Student: The site on pyrimidine/purine nucleoside phosphorylase from Yersinia pestis bv. Antiqua is mostly strands, with oily side chains among polar and charged ones. How does a nanobody cover the former while satisfying the latter?

Target: MLKFNEYFTGKVKSIGFDSDSIGPASVGVMEKGEYTFSTAKAEEMTVITGSLKVLIPGSPDWQTFMPGETFYIPGESEFNLQVAEASSYLCKYLS

Starting nanobody: QVQLVESGGALVQPGGSLRLSCAASGFTSDYALMSWYRQAPGKEREWVAAISLRSGFISYEDSVKGRFTISRDDARNTVYLQMNSLKPEDTAVYYCARELLSAYSPDAYWGQGTQVTVSS

Tutor: We can follow its mutations, each round building on the best so far, the working design. Every structure and outcome here is a computed prediction, not a laboratory measurement. Numbering is sequential along each chain, without an antibody scheme. Mutated residues are the binder's, and their contact partners are the target's.

Student: Round 1 combines S59K in CDR2 with E99H, S102F and Y104W in CDR3. Ser59 hydrogen-bonds to target Thr36, Glu99 to Ser38, Ser102 to Ser38 and Glu43, and Tyr104 to Asp18. Is the interaction likely to be reinforced?

Tutor: No, it is predicted to be severely undermined. The binder cannot be placed reliably, so contacts offer no explanation, and no single mutation can be blamed.

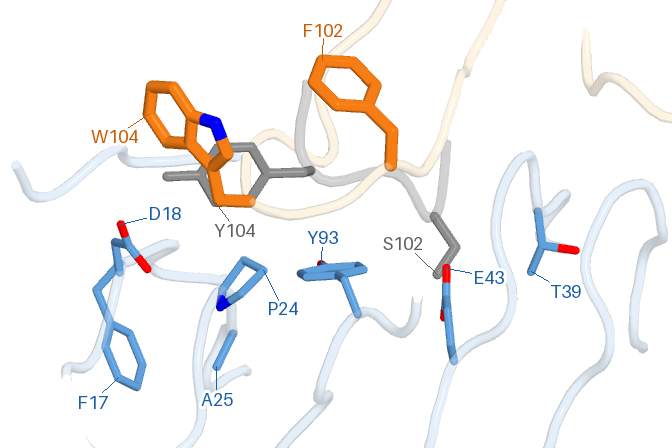
Y104W and S102F, with old side chains gray and new ones orange, near target Asp18, Glu43 and Tyr93 in blue. Only one of the repeated predictions is pictured each time, with dashes for its possible hydrogen bonds; the text follows the consensus of the predictions, so the two can differ.

Student: Round 2 is Y104R alone. Tyr104 lies against target Asp18, Pro24 and Tyr93. Does the variant retain, exceed or fall short of the working design's binding?

Tutor: It retains it, as modelled. Arginine keeps those neighbours and forms a salt bridge with Asp18, so its long, polar-tipped chain seems a fair substitute. The starting design stays.

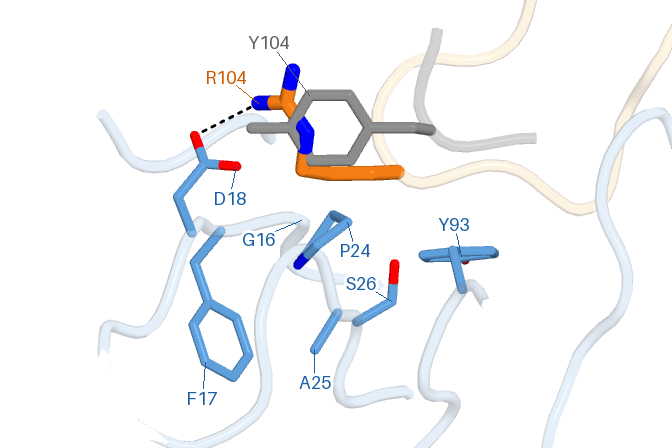
Y104R beside target Asp18, Pro24 and Tyr93.

Student: Round 3, Y104I, replaces the same tyrosine, with its hydrogen bond to target Asp18. Better, worse or tie?

Tutor: Predicted worse, with no dependable structure to inspect. Perhaps isoleucine lacks the reach and polar tip that tyrosine and arginine share.

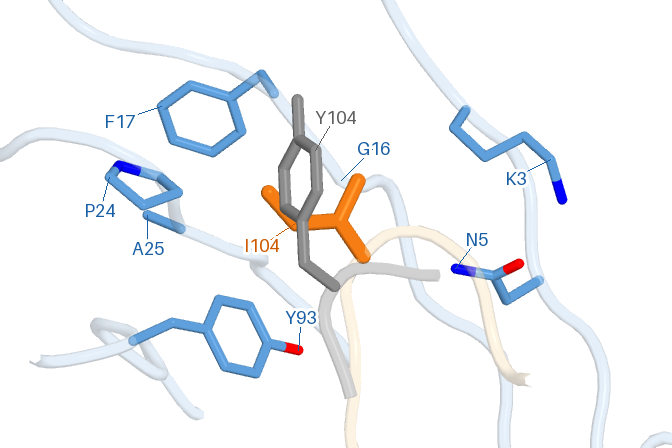
Y104I with target Phe17, Pro24 and Tyr93.

Student: Round 4 changes CDR2's Ile58, which only grazes target Thr36 and Asn80. What is the verdict on I58T?

Tutor: Detrimental in the prediction, and the binder's placement becomes uncertain. Such faint contacts don't explain it; isoleucine may instead support the binder's own loop.

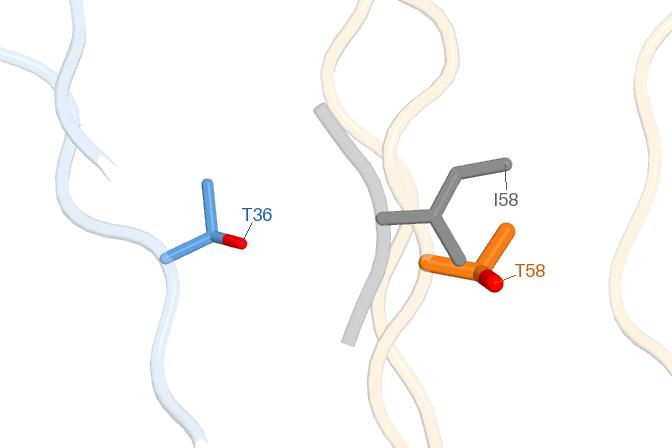
I58T near target Thr36.

Student: Round 5 is F57L in CDR2. Phe57 rests on target Thr36, Leu55, Glu78, Phe79 and Asn80. Keep, cut or indifferent?

Tutor: Indifferent; predicted binding is flat. Leucine still covers Glu78, Phe79 and Asn80, which apparently suffices here. The working design keeps phenylalanine.

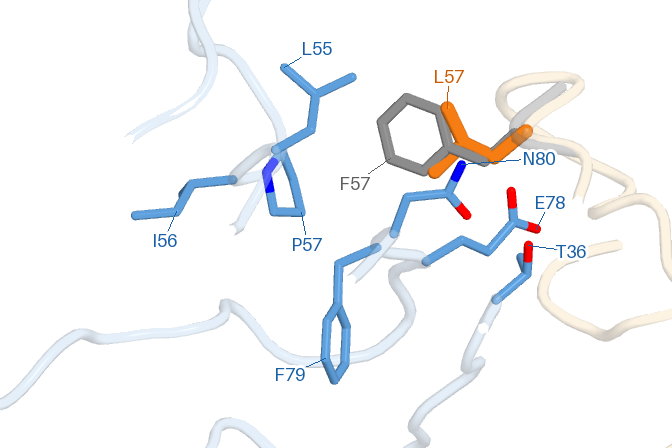
F57L among target Thr36, Glu78, Phe79 and Asn80.

Student: Round 6 changes CDR3's Pro106, which sits against target Asn5 and Tyr7. Does P106K impair binding?

Tutor: No, it improves predicted binding and enters the working design. Lysine stays against Tyr7 and hydrogen-bonds to the backbone of target Glu6. Proline cannot donate such a bond, which may explain the gain, although contacts also shift elsewhere.

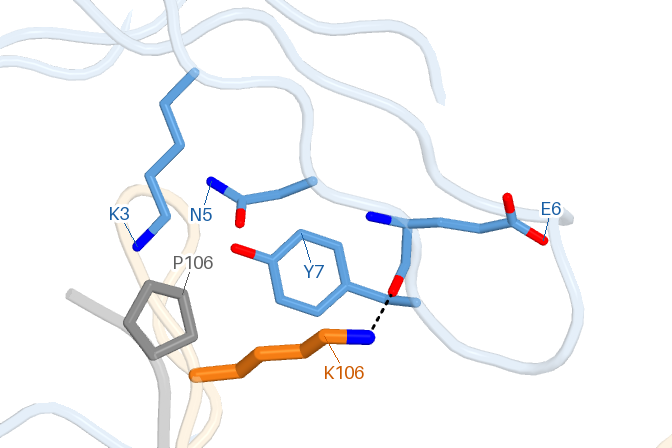
P106K beside target Asn5, Glu6 and Tyr7.

Student: Round 7 is A103L in CDR3. Ala103 touches target Met45, Tyr89 and Cys91. Is that likely to reinforce the interaction?

Tutor: No, the prediction leaves it as is, so alanine stays. Leucine additionally reaches target Met30, Phe37 and Phe79. This hydrophobic pocket seems to have room, but filling it brings no clear benefit alone.

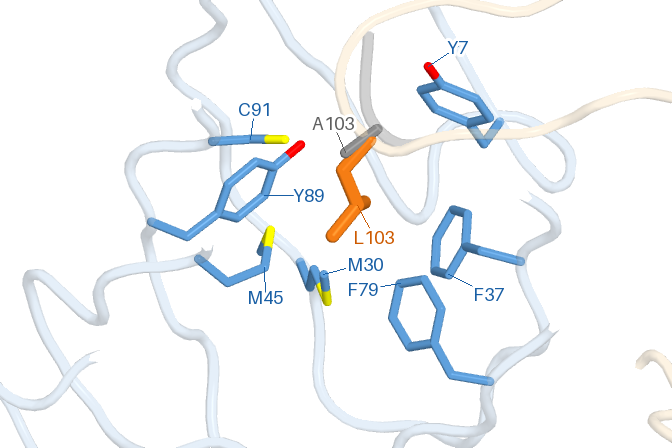
A103L among target Met30, Phe37, Met45, Phe79 and Tyr89.

Student: Round 8 combines F57L, S102T, A103L and Y104R. Phe57 now touches target Leu55 through Pro57 and Glu78 through Asn80. Ser102 bonds to Tyr7 and Ser38, Ala103 faces the pocket, and Tyr104 meets Pro24 and Tyr93. Is binding retained, exceeded or reduced?

Tutor: Predicted binding is retained, and nothing carries forward. Thr102 touches target Ser38 and Thr39, Leu103 reaches Phe37 and Phe79, and Arg104 pairs with Asp18, while Leu57 covers less surface. Gains and losses may cancel.

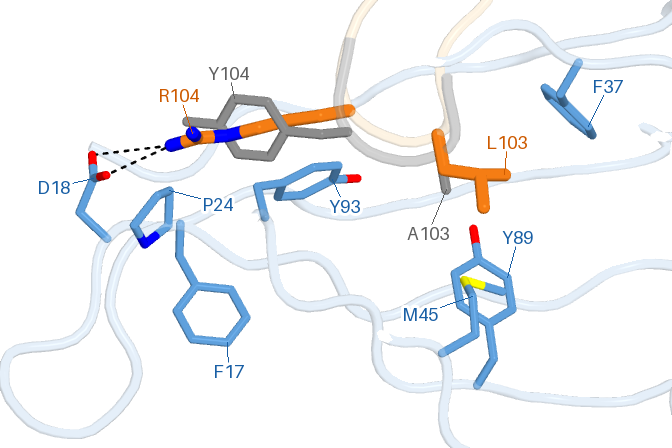
A103L and Y104R with target Asp18, Phe37, Met45 and Tyr93.

Student: Round 9 brings F57I, I58T, S102T and Y104P. Ile58's backbone bonds to target Asn80, and the others have the contacts just described. Which tag fits: better, worse or tie?

Tutor: Worse, by a large predicted margin, with no trustworthy arrangement of the complex. Proline could distort CDR3, and I58T is already unfavorable alone in round 4, but the causes aren't separable.

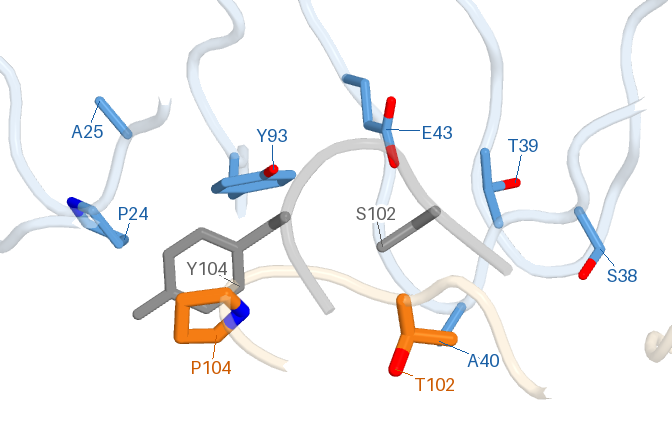
Y104P and S102T near target Pro24, Ser38, Thr39 and Tyr93.

Student: Round 10 joins R54S in CDR2 with L100R, A103L and Y104R in CDR3. Arg54 bonds to target Glu76 and Glu78, Leu100 brushes Ser38, Ala103 faces the pocket, and Tyr104 meets Pro24 and Tyr93. Your verdict?

Tutor: Predicted beneficial, and all four join the working design. Ser54 hydrogen-bonds to target Glu78, Arg100 hardly engages, Leu103 fills the pocket, and Arg104's backbone bonds to Asn5 and Tyr93. A103L and Y104R are each neutral alone in earlier rounds, so the credit stays with the combination.

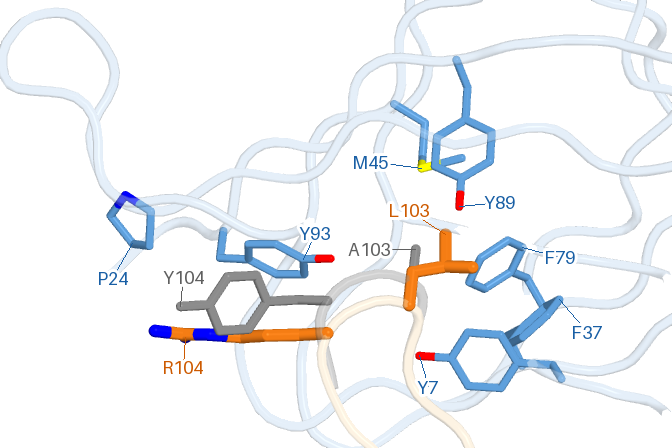
A103L and Y104R among target Pro24, Phe37, Met45, Phe79 and Tyr93.

Student: Round 11 is R100Y, where Arg100 only skims target Ser38. What's your call: keep, cut or indifferent?

Tutor: Cut; predicted binding worsens. Tyrosine lies against Ser38 and bonds to target Ala40's backbone, but binder Tyr31 and Glu46 lose contacts. The local gain may come at the expense of the wider fit.

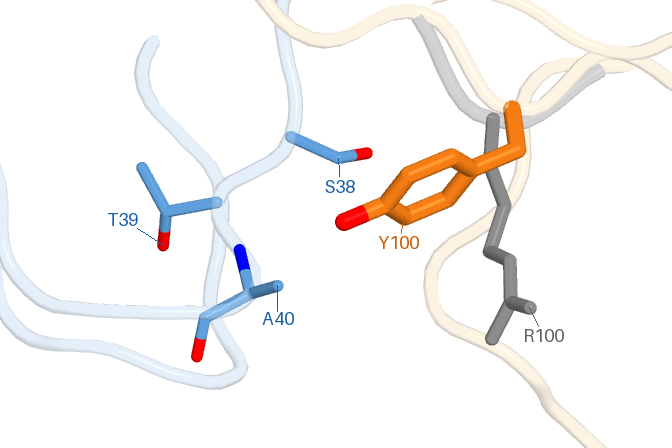
R100Y beside target Ser38, Thr39 and Ala40.

Student: Round 12 changes Arg104, which leans on target Pro24 and Tyr93. Does R104A impair binding?

Tutor: Yes, modelled binding is impaired. Alanine preserves the backbone bonds and the Tyr93 contact but misses Pro24, suggesting that side-chain reach matters here.

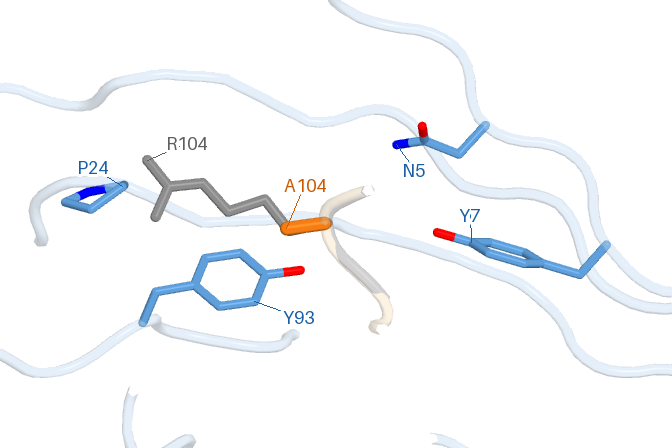
R104A with target Asn5, Pro24 and Tyr93.

Student: Round 13 combines Y31F in CDR1 with I58T, L101P and R104Y. Tyr31 touches target Glu76 through Glu78, and Ile58 grazes Glu34. CDR3's Leu101 contacts Tyr7, Phe8, Phe37 and Ser38, while Arg104 meets Pro24 and Tyr93. Is the interaction likely reinforced?

Tutor: No, it is expected to be greatly undermined. Pro101 keeps the aromatic contacts but loses a backbone bond to target Ser38, Phe31 loses Glu78, and Tyr104 misses Pro24. Proline's lack of an amide hydrogen is one plausible cause, and I58T another.

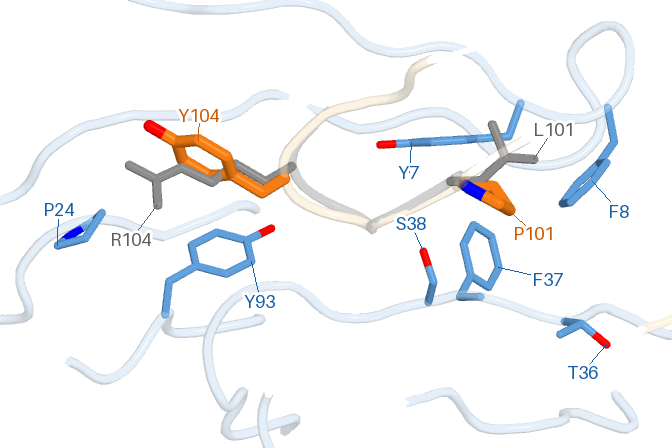
L101P and R104Y near target Tyr7, Phe8, Ser38 and Tyr93.

Student: Round 14 is S52K in CDR2, where serine hydrogen-bonds to target Glu78. Does it match, exceed or fall short of the working design?

Tutor: It falls far short in predicted binding. Lysine forms a salt bridge with Glu78 and contacts target Thr36, but binder Leu33 loses its hold on Thr36. The longer chain probably crowds this spot despite the complementary charge.

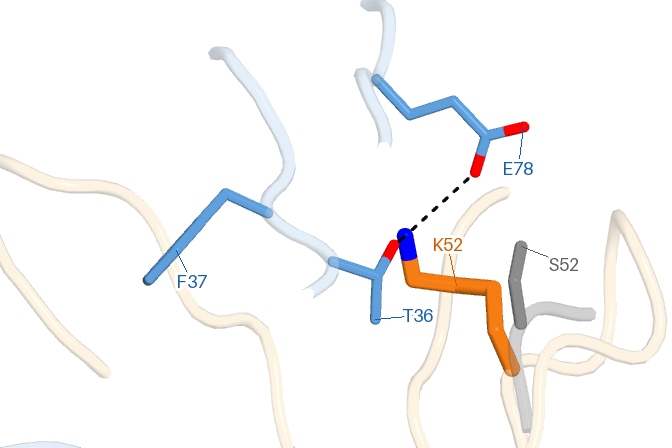
S52K beside target Thr36, Phe37 and Glu78.

Student: Round 15 makes S54R, S55T, F57I and K106P. Both serines bond to target Glu78, and Ser55 also to Asn80. Phe57 now lies against Glu34, Tyr35, Trp62 and Asn80, and Lys106 bonds to Glu6. Better, worse or tie?

Tutor: Far worse, as computed. Ile57 scarcely reaches target Asn80, Thr55 bonds only to Glu78, Arg54 switches to Glu76, and Pro106 loses Glu6. Losing the ring's packing may matter, though this round doesn't isolate it.

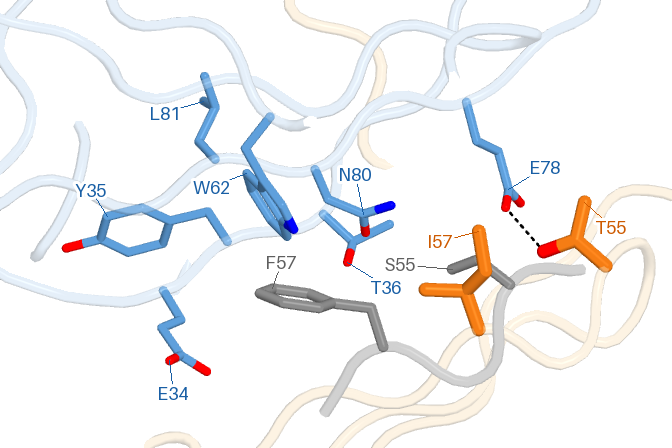
F57I and S55T among target Tyr35, Trp62, Glu78 and Asn80.

Student: Round 16 is S102T alone. Ser102's backbone bonds to target Tyr7. Verdict?

Tutor: Strongly beneficial in the prediction, so it joins the working design. Threonine keeps that bond and adds packing against target Ser38 and Thr39. Its extra methyl may fill a gap or steady the loop. Context seems to matter, since rounds 8 and 9 include it without a gain.

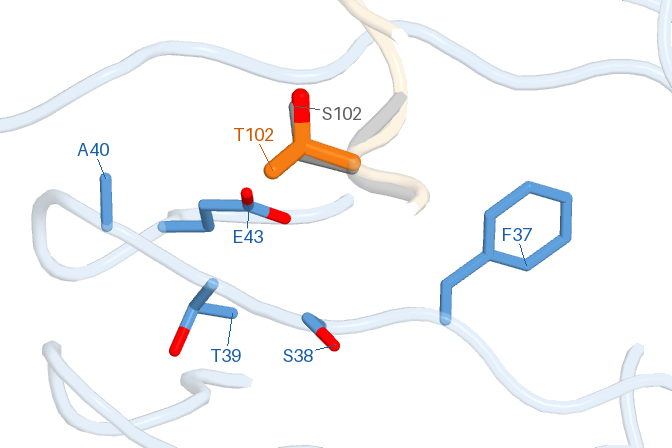
S102T beside target Ser38, Thr39 and Glu43.

Student: Round 17, F57V, replaces the ring lying against target Glu34, Tyr35, Trp62 and Asn80. Keep, cut or indifferent?

Tutor: Cut; predicted binding worsens sharply. Valine touches only Asn80, and binder Lys65 loses its salt bridge to Glu34. Since leucine is tolerated earlier, the trouble may be short reach and branching near the backbone, more than lost aromaticity.

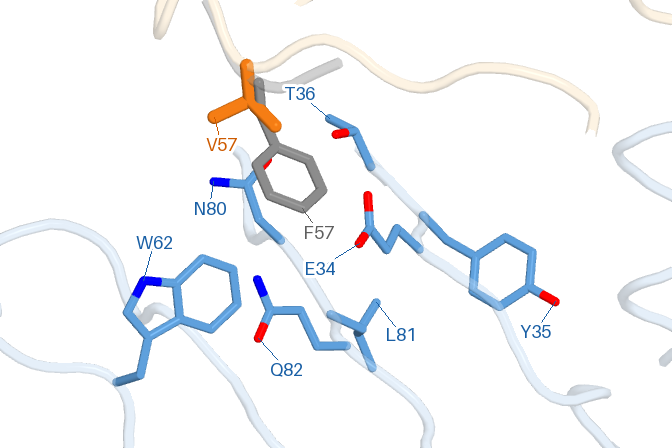
F57V with target Glu34, Tyr35, Trp62 and Asn80.

Student: Round 18 is K106P. Lys106 bonds to target Glu6's backbone and touches Tyr7. Does restoring proline impair binding?

Tutor: No, predicted binding is left intact, and lysine stays. Proline trades the Glu6 bond for packing against target Asn5. Lysine's earlier advantage apparently depends on the surrounding sequence.

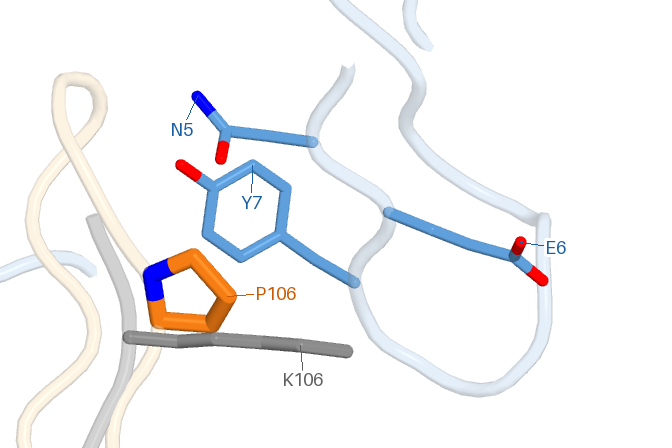
K106P beside target Asn5, Glu6 and Tyr7.

Student: Which design comes out best overall?

Tutor: The working design from round 16, carrying R54S, L100R, S102T, A103L, Y104R and P106K. It is predicted to be far better than the start, with a confidently modelled interface.

Its sequence: QVQLVESGGALVQPGGSLRLSCAASGFTSDYALMSWYRQAPGKEREWVAAISLSSGFISYEDSVKGRFTISRDDARNTVYLQMNSLKPEDTAVYYCARERLTLRSKDAYWGQGTQVTVSS

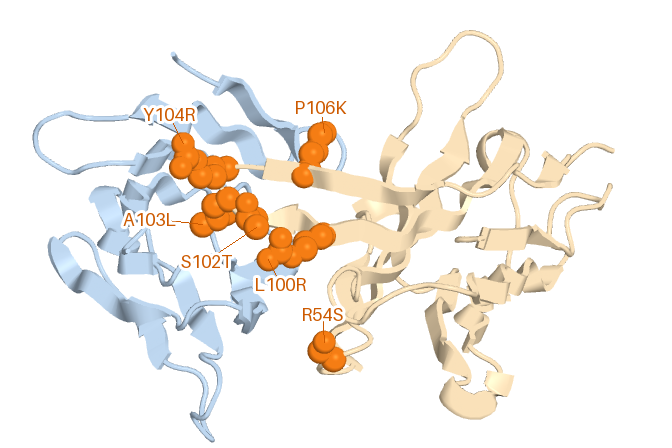
The whole final complex, with the target pale blue, the binder pale orange and side chains that differ from the start as orange spheres.

Student: So what does this target want from a binder?

Tutor: The predictions favor a CDR3 that hydrogen-bonds to the target's strands through its backbone while its side chains cover hydrophobic surface. That means leucine at binder position 101 against target Tyr7, Phe8 and Phe37, threonine at 102 against Ser38 and Thr39, and a long, polar-tipped residue at 104 beside Tyr93. The pocket accepts alanine or leucine at 103, and lysine at 106 helps only in some settings.

In CDR2, they favor a small hydrogen-bonding residue at 52 facing target Glu78, with binder Ser55 bonding alongside. Position 57 suits phenylalanine, with leucine tolerated in the starting design, and 58 is best left as isoleucine. The binder's framework extends the interface, with Trp47 on target Phe8 and Lys65 paired with Glu34.

They disfavor lysine at binder position 52, valine at 57, threonine at 58, tyrosine at 100, and alanine or isoleucine at 104. Prolines at 101 and 104 and isoleucine at 57 are suspect, though seen only in combinations. An added contact or salt bridge is no guarantee of better predicted binding when the neighbouring fit suffers.